# Shaping a nanobody against a NIPSNAP family protein

Our target is a NIPSNAP family protein from the Micromonosporaceae. The site lies where its helices meet its strands, and combines aromatic side chains with charges of both signs.

Here is the target: MITCVVHYVIDPAQIEAFERFAREWMRLVAKHGGVHHGYFLPAEGASDRAEALFSFESLAAYERYRTRFGNDPEFVAADQIREDSGCVLRYERTFMRPFLPST

And here is our starting nanobody: QVKLEESGGGLVQAGRSLRLSCAASEHIFLNYNTGWFRQAPGKERESVAVIRDFNGRTSYADSVKGRFTISRDNAKKTLYLQMNSLKPEDTAVYYCAASRTSERDWDSWGQGTQVTVSS

The two are predicted to dock like this:
Amino acid sequence: MITCVVHYVIDPAQIEAFERFAREWMRLVAKHGGVHHGYFLPAEGASDRAEALFSFESLAAYERYRTRFGNDPEFVAADQIREDSGCVLRYERTFMRPFLPST
Amino acid sequence: QVKLEESGGGLVQAGRSLRLSCAASEHIFLNYNTGWFRQAPGKERESVAVIRDFNGRTSYADSVKGRFTISRDNAKKTLYLQMNSLKPEDTAVYYCAASRTSERDWDSWGQGTQVTVSS
């Protein structure tokens, strides 16, 4: 199992659009065989940082998921929310080995 | 930092085709925006074609739409630019570039390959 951690720099004025984007993305990751662990939004501290975590069986499984972006019109529509609003200024993905609680 | 190395440039007659290749030192396509840029003598470097990481979609400069095609092969760690119907104004040094964090700020660049299109 591999976990993709997405480190976002967002525009705080566009938080509502970011939430709409995130809601769709969580559903679409699940549709395509991933497990989404949620988005973590600003509360205290910096107002422009967010984190998202989702997992696949392997990097190969993640790569197959990535090839579906252009073939699923729902992915295109969800990404249009991001593009239209400008809610994501920058991002970085870090792939991590999950070490989760037992049971 | 990923290392990028272009190849496939040269002298070619107008109306002909070339394919440029960009070899990467690691699997650049998993997490990278990737693209081809060019710089003609006395001009600013300009974007030619980009594969956006976030949605996998391609974009092209208006001057090359319908003639150039960007593609990539993750297994070979290679980015391609197929250039058809070449024109003298396509003469430039062509660079491949990559970025892990931005669709507009590019932080990894190849050394460039010269493309010269004769009339």
């Amino acid at each position: 199992m591999i976990t993709c951690v997405v480190h976002y720099v967002i525009d705080p004025a566009q938080i509502e659009a970011f939430e709409r984007f995130a809601r769709e993305w969580m559903r679409l990751v699940a549709k395509h065989g991933g497990v989404h662990h949620g988005y973590f939004l600003p509360a205290e501290g910096a107002s422009d940082r967010a984190e998202a975590l989702f997992s696949f069986e392997s990097l190969a499984a993640y790569e197959r998921y990535r090839t579906r972006f252009g073939n699923d019109p729902e992915f295109v529509a969800a990404d249009q929310i991001r593009e239209d609003s400008g809610c994501v200024l920058r991002y970085e993905r870090t792939f991590m080995r999950p070490f989760l609680p037992s049971t | 930092q990923v290392k990028l190395e272009e190849s496939g440039g040269g002298l070619v007659q107008a109306g002909r085709s070339l394919r440029l290749s960009c070899a990467a030192s690691e699997h650049i396509f998993l997490n990278y925006n990737t693209g081809w840029f060019r710089q003609a003598p006395g001009k600013e470097r300009e974007s030619v074609a980009v594969i956006r990481d976030f949605n996998g979609r391609t974009s092209y400069a208006d001057s090359v739409k319908g003639r150039f095609t960007i593609s990539r092969d993750n297994a070979k760690k290679t980015l391609y630019l197929q250039m058809n119907s070449l024109k003298p104004e396509d003469t430039a040094v062509y660079y491949c570039a990559a970025s892990r964090t931005s669709e507009r700020d590019w932080d990894s660049w190849g050394q460039g390959t010269q493309v010269t299109v004769s009339s």

Numbering runs sequentially along each chain, with no antibody scheme applied. Every structure and binding effect we discuss is a computed estimate that only experiments could confirm.

At the start, the binder's Phe54, in CDR2, rests against the target's Tyr8, Phe21, Trp25 and Tyr91. Beside it, Asp53 forms salt bridges with target Arg66 and Arg93, while CDR1 and CDR3 add contacts along the strand carrying Arg93. We compare each candidate with the current lead, beginning with this design.

## 1. F54W, S99K and T101V

We begin with F54W in CDR2, plus S99K and T101V in CDR3. Predicted binding is much stronger, and this candidate becomes the current lead.

Trp54 keeps the aromatic contacts and hydrogen bonds to target Asp79, while its backbone bonds to Tyr91 and Arg93. Unlike phenylalanine, tryptophan has a ring NH to offer an acid, which plausibly explains the gain, though the three substitutions are not separated. Lys99 finds no steady partner. Val101 packs against target Tyr91 without threonine's backbone bond, and the binder's Leu30 lets go of Tyr62 and Arg66.

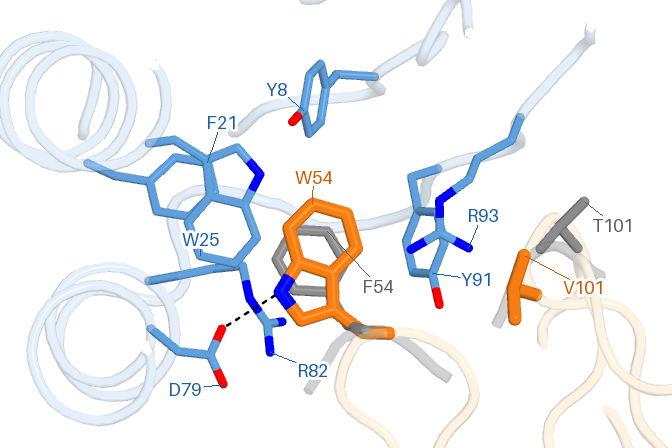
F54W and T101V, with old side chains gray and new ones orange, among target Tyr8, Phe21, Trp25, Asp79 and Tyr91 in blue. Here and below, any dashes link polar atoms that lie close in one sampled model; the text goes by what most predictions agree on, which may be fewer bonds.

## 2. N55G and R100E

With N55G in CDR2 and R100E in CDR3, computed binding goes down sharply. In the current lead, Asn55 hydrogen bonds to target Asp79, and Arg100 pairs with target Glu92. The candidate has no reliable placement, so we can only infer the cause: glycine removes a hydrogen bond donor, and glutamate would set one acid against another.

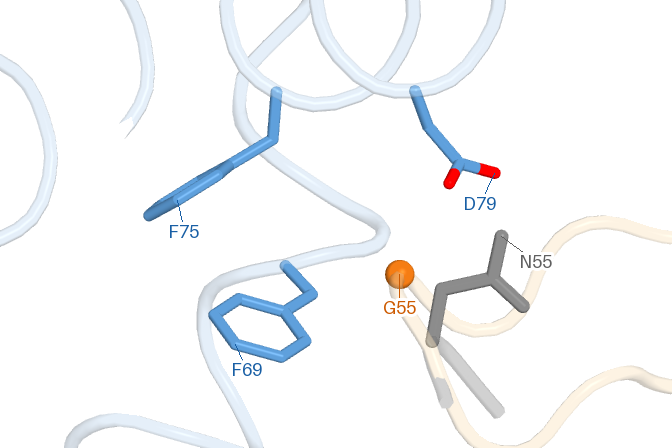
N55G beside target Phe69, Phe75 and Asp79.

## 3. L30G and V101I

Next come L30G in CDR1 and V101I in CDR3, together expected to reduce affinity greatly. Leu30 ordinarily leans on target Phe95, and Val101 on Tyr91. Glycine would give up that packing and isoleucine might crowd its neighbour, but the modelled complex is too uncertain to tell.

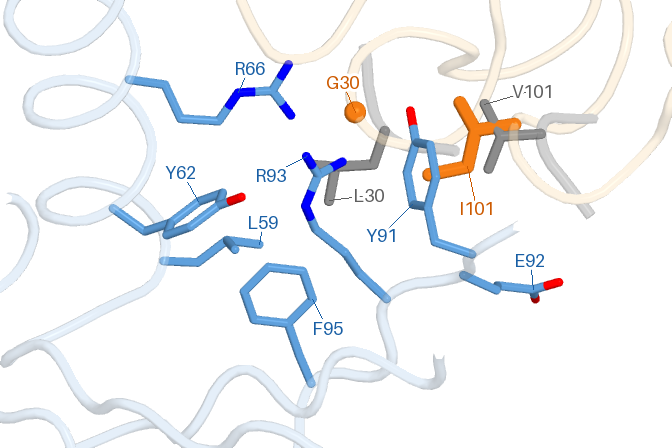
L30G and V101I, overlaid on the current lead's pose, near target Tyr62, Tyr91 and Phe95.

## 4. D53Q, R100Q and S102A

This candidate combines D53Q, R100Q and S102A, and predicted binding is far weaker. No dependable pose emerges. Neutral glutamines cannot reproduce the salt bridges from Asp53 to target Arg66 and Arg93, or from Arg100 to Glu92. Alanine also lacks the hydroxyl with which Ser102 bonds to Glu92, so lost polar pairing is a reasonable explanation.

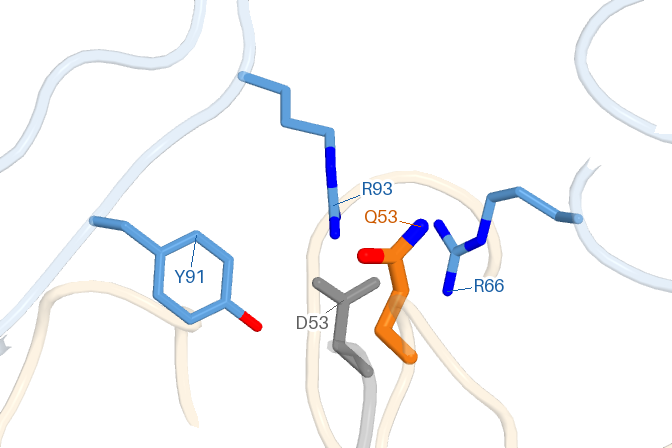
D53Q, overlaid on the current lead's pose, with target Arg66, Tyr91 and Arg93.

## 5. D53A, N55W and S102G

Now take D53A, N55W and S102G. Predicted binding is greatly reduced, with no clear docking arrangement. Alanine removes the charge facing the target's arginines, and glycine removes the hydroxyl facing its Glu92. Tryptophan may also be too bulky where Asn55 meets target Asp79.

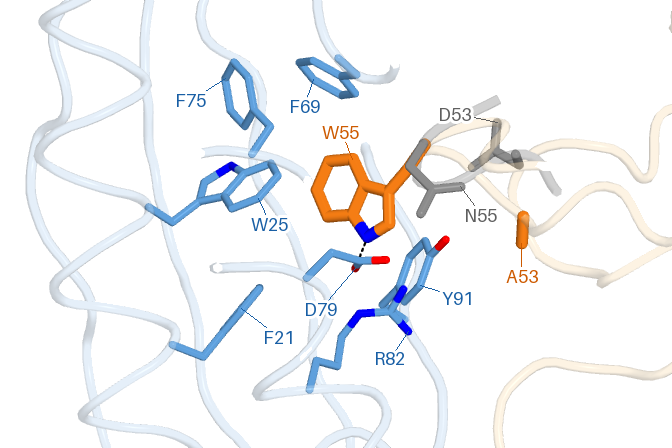
N55W and D53A with target Phe21, Trp25, Phe69, Asp79 and Tyr91.

## 6. G56N and E103G

Here we have G56N in CDR2 and E103G in CDR3. Computed binding goes up, and both substitutions pass into the current lead.

Gly56 has no steady partner, whereas Asn56 brushes target Arg66 and Thr67, polar neighbours that suit an amide. Position 103 makes no lasting contact before or after. Elsewhere, the binder's Leu30 gains packing against Arg93. These modest changes do not clearly account for the gain.

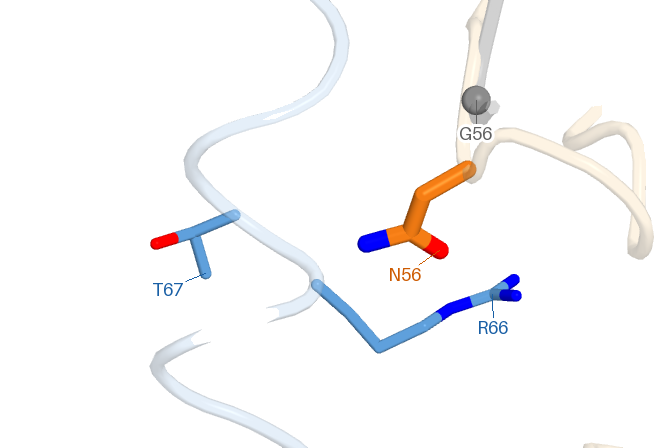
G56N next to target Arg66 and Thr67.

## 7. N31L, D53N and V101I

The trio N31L, D53N and V101I makes predicted binding much weaker, leaving the pose unresolved. In the current lead, Asn31 of CDR1 hydrogen bonds to the backbone of target Arg93, which a leucine side chain cannot do. Asn53 keeps aspartate's shape but loses the charge that pairs with that arginine. Either could matter, as could the extra bulk at binder position 101.

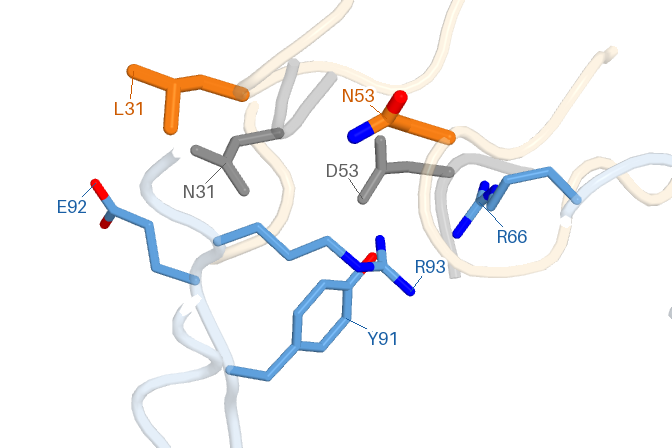
N31L and D53N, overlaid on the current lead's pose, with target Arg66, Tyr91, Glu92 and Arg93.

## 8. L30I, D53L and V101A

For L30I, D53L and V101A, computed binding falls steeply. Lacking a trustworthy structure, we reason from the old contacts. Leucine can replace neither Asp53's salt bridge to target Arg93 nor its hydrogen bond to Tyr91. The other substitutions reshape or shrink side chains that rest on target Phe95 and Tyr91.

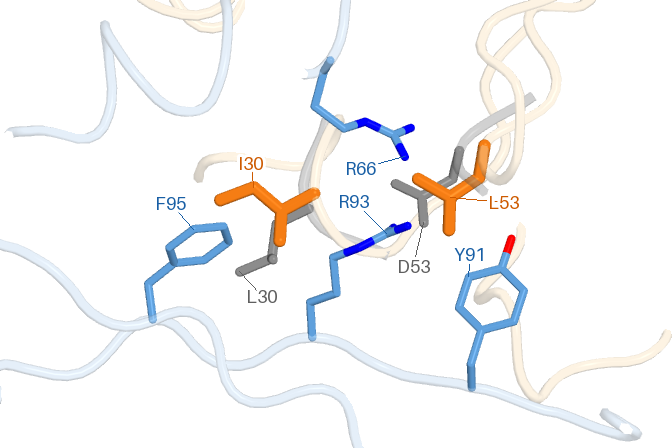
D53L and L30I near target Arg66, Tyr91, Arg93 and Phe95.

## 9. D53S and W54I

Changing two neighbours, with D53S and W54I, is expected to reduce affinity severely. The candidate cannot be placed with confidence. Serine lacks the charge to match target Arg93, and isoleucine probably cannot fill tryptophan's space against Tyr8, Phe21 and Tyr91. Its side chain also offers no hydrogen bond to target Asp79.

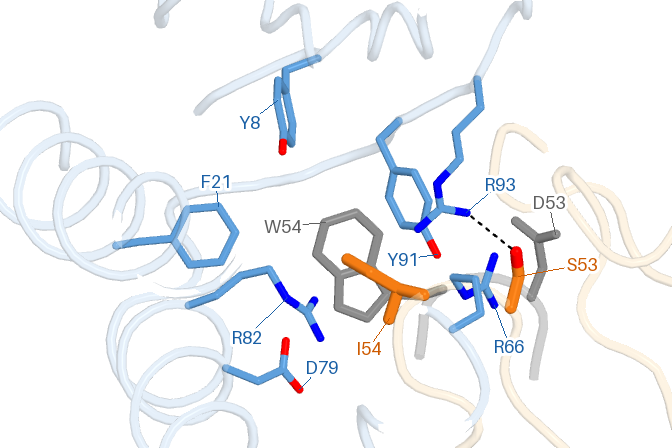
W54I and D53S among target Tyr8, Phe21, Asp79, Tyr91 and Arg93.

## 10. D53Y, W54I and R100N

When W54I comes with D53Y and R100N, predicted binding is again far weaker, and no convincing pose appears. An aromatic ring at binder position 53 does not rescue this combination. It gives up the tryptophan and the charged partners of target Arg93 and Glu92, any of which could contribute.

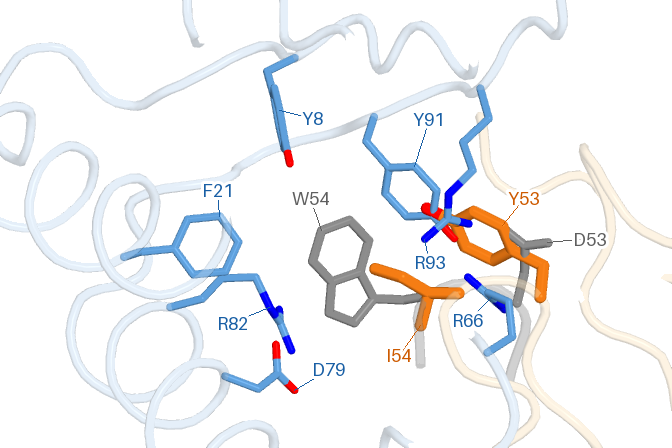
W54I and D53Y, overlaid on the current lead's pose, with target Tyr8, Phe21, Tyr91 and Arg93.

## 11. W54Q, N55Y and R100Y

Consider W54Q, N55Y and R100Y. Computed binding drops a long way, and the geometry is uncertain. Glutamine can hydrogen bond but lacks Trp54's broad face for the target's aromatic rings. Tyrosine adds bulk where Asn55 only grazes the target, and at position 100 it cannot form the salt bridge to target Glu92.

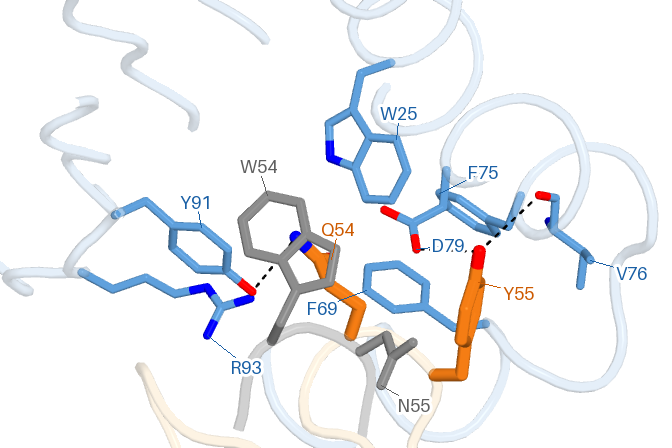
W54Q and N55Y near target Trp25, Phe69, Asp79 and Tyr91.

## 12. N31S, N55D and N56G

With N31S, N55D and N56G, predicted binding is strongly reduced. This time we have contacts to inspect. Ser31 keeps the bond to target Arg93's backbone but loses asparagine's packing, and Gly56 just skims Arg66. Asp55 rests on target Phe69, close to the like charge of Asp79, so repulsion is a likely contributor. The binder's Trp54 also loses its backbone bond to Arg93.

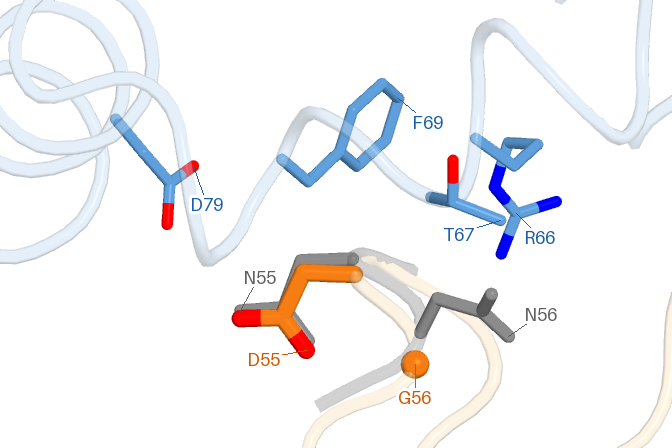
N55D and N56G beside target Arg66, Thr67, Phe69 and Asp79.

## 13. I28T and T58I

We turn to I28T in CDR1 and T58I in CDR2. The pair is expected to enhance affinity, and this candidate becomes the current lead.

Neither position holds a steady target contact, before or after. Elsewhere, though, the binder's Trp54 gains packing against Arg93, its Asn55 regains the bond to Asp79, and its Arg57 forms a salt bridge with Glu83. The effect may be indirect, through loop shape, and we cannot assign it to either substitution.

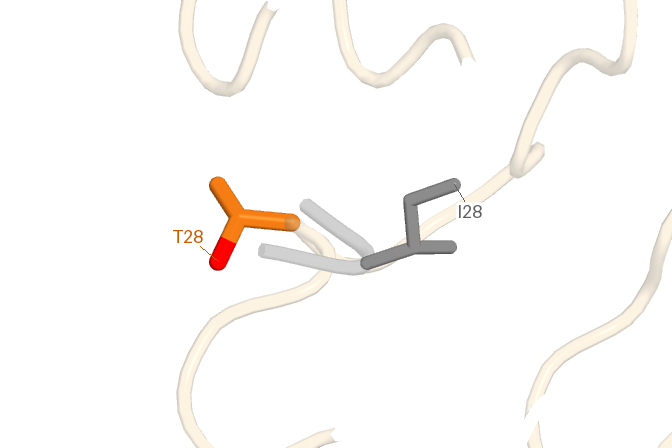
I28T, with no target residue near enough to draw.

## 14. N55S and N56V

Pair N55S with N56V, and computed binding goes down markedly. In the current lead, Asn55 bonds to target Asp79, and Asn56 now bonds to both the backbone and side chain of Arg66. The shorter Ser55 hardly reaches Asp79, while Val56 packs against target Phe69 instead. New salt bridges elsewhere apparently do not make up for the missing hydrogen bonds.

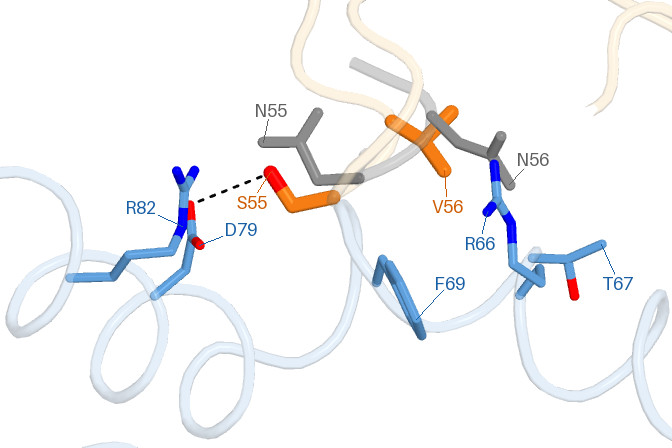
N56V and N55S with target Arg66, Phe69 and Asp79.

## 15. L30V, N56P and R100E

The next candidate carries L30V, N56P and R100E, and its predicted binding is much weaker. Val30 preserves the contact with target Phe95. Pro56, however, loses the hydrogen bonds to Arg66, and Glu100 has no steady partner where arginine pairs with Glu92. Those polar losses seem the likelier causes.

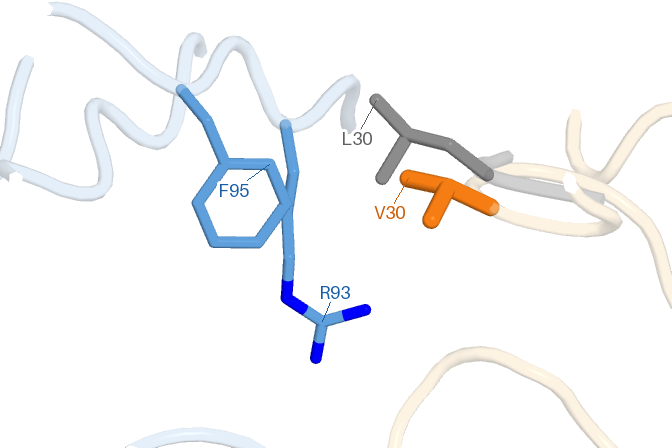
L30V beside target Arg93 and Phe95.

## 16. W54F and N56L

W54F restores the original residue, here alongside N56L. Predicted binding is reduced, though less steeply than for the previous candidate. Phe54 keeps the backbone bonds and much of the packing, but loses contact with target Tyr8, packing against Arg93 and the hydrogen bond to Asp79. Leu56 touches target Arg66 without bonding to it. Retaining an aromatic ring may cushion the loss.

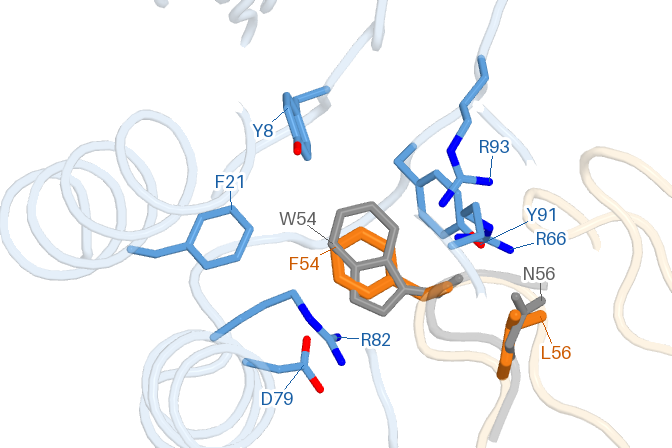
W54F and N56L among target Tyr8, Phe21, Arg66, Asp79 and Tyr91.

## 17. L30M and R100F

With L30M and R100F, computed binding goes down substantially. Met30 still lies against target Phe95, while Phe100 meets Glu92 with packing in place of a salt bridge. This suggests that charge matters there, although the binder's Asp53 also trades a backbone bond to Arg93 for a salt bridge with Arg66.

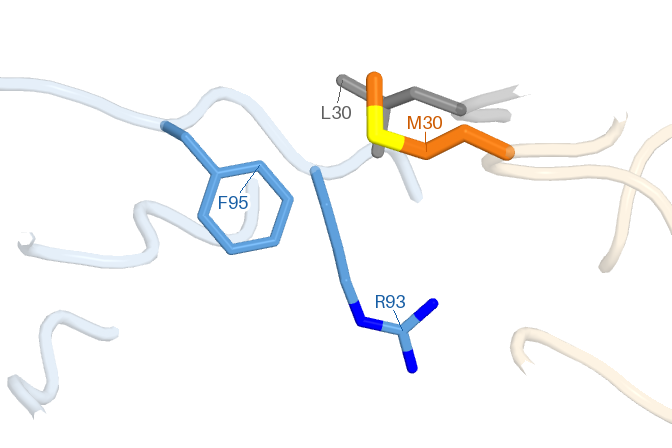
L30M near target Arg93 and Phe95.

## What this target asks of a binder

The best design overall is candidate 13, carrying I28T, F54W, G56N, T58I, S99K, T101V and E103G. Its predicted binding is much stronger than the starting nanobody's, and its modelled interface is moderately confident.

Here is its sequence: QVKLEESGGGLVQAGRSLRLSCAASEHTFLNYNTGWFRQAPGKERESVAVIRDWNNRISYADSVKGRFTISRDNAKKTLYLQMNSLKPEDTAVYYCAAKRVSGRDWDSWGQGTQVTVSS

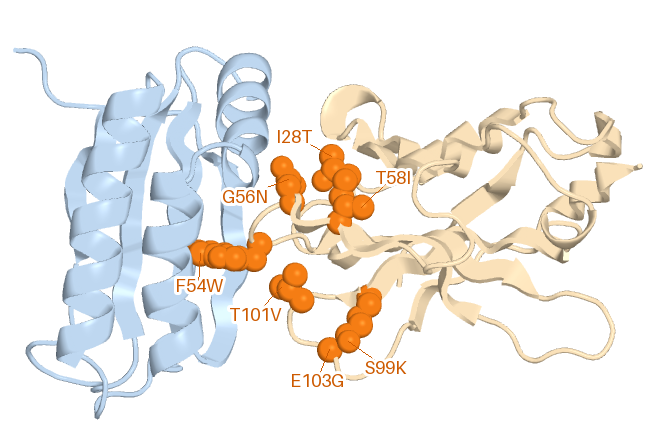
The final complex, with the target pale blue, the binder pale orange and side chains that differ from the start as orange spheres.

Because substitutions always arrive in groups, our lessons about single positions are inferences. The predictions favor an interface centred on CDR2, with tryptophan at binder position 54 to meet the aromatic cluster and bond to target Asp79. Around it, they favor aspartate at 53 for target Arg93, and asparagines at 55 and 56 for Asp79 and Arg66. In CDR3, they favor arginine at 100 opposite target Glu92. The binder's Leu30 and Val101 supply hydrophobic packing, while its Asn31 and Arg57 add polar support.

The changes to avoid, on these predictions, are removing the charges at binder positions 53 and 100, shrinking the ring at 54, giving up the amides at 55 and 56, and placing an acid beside the target's Asp79 or Glu92.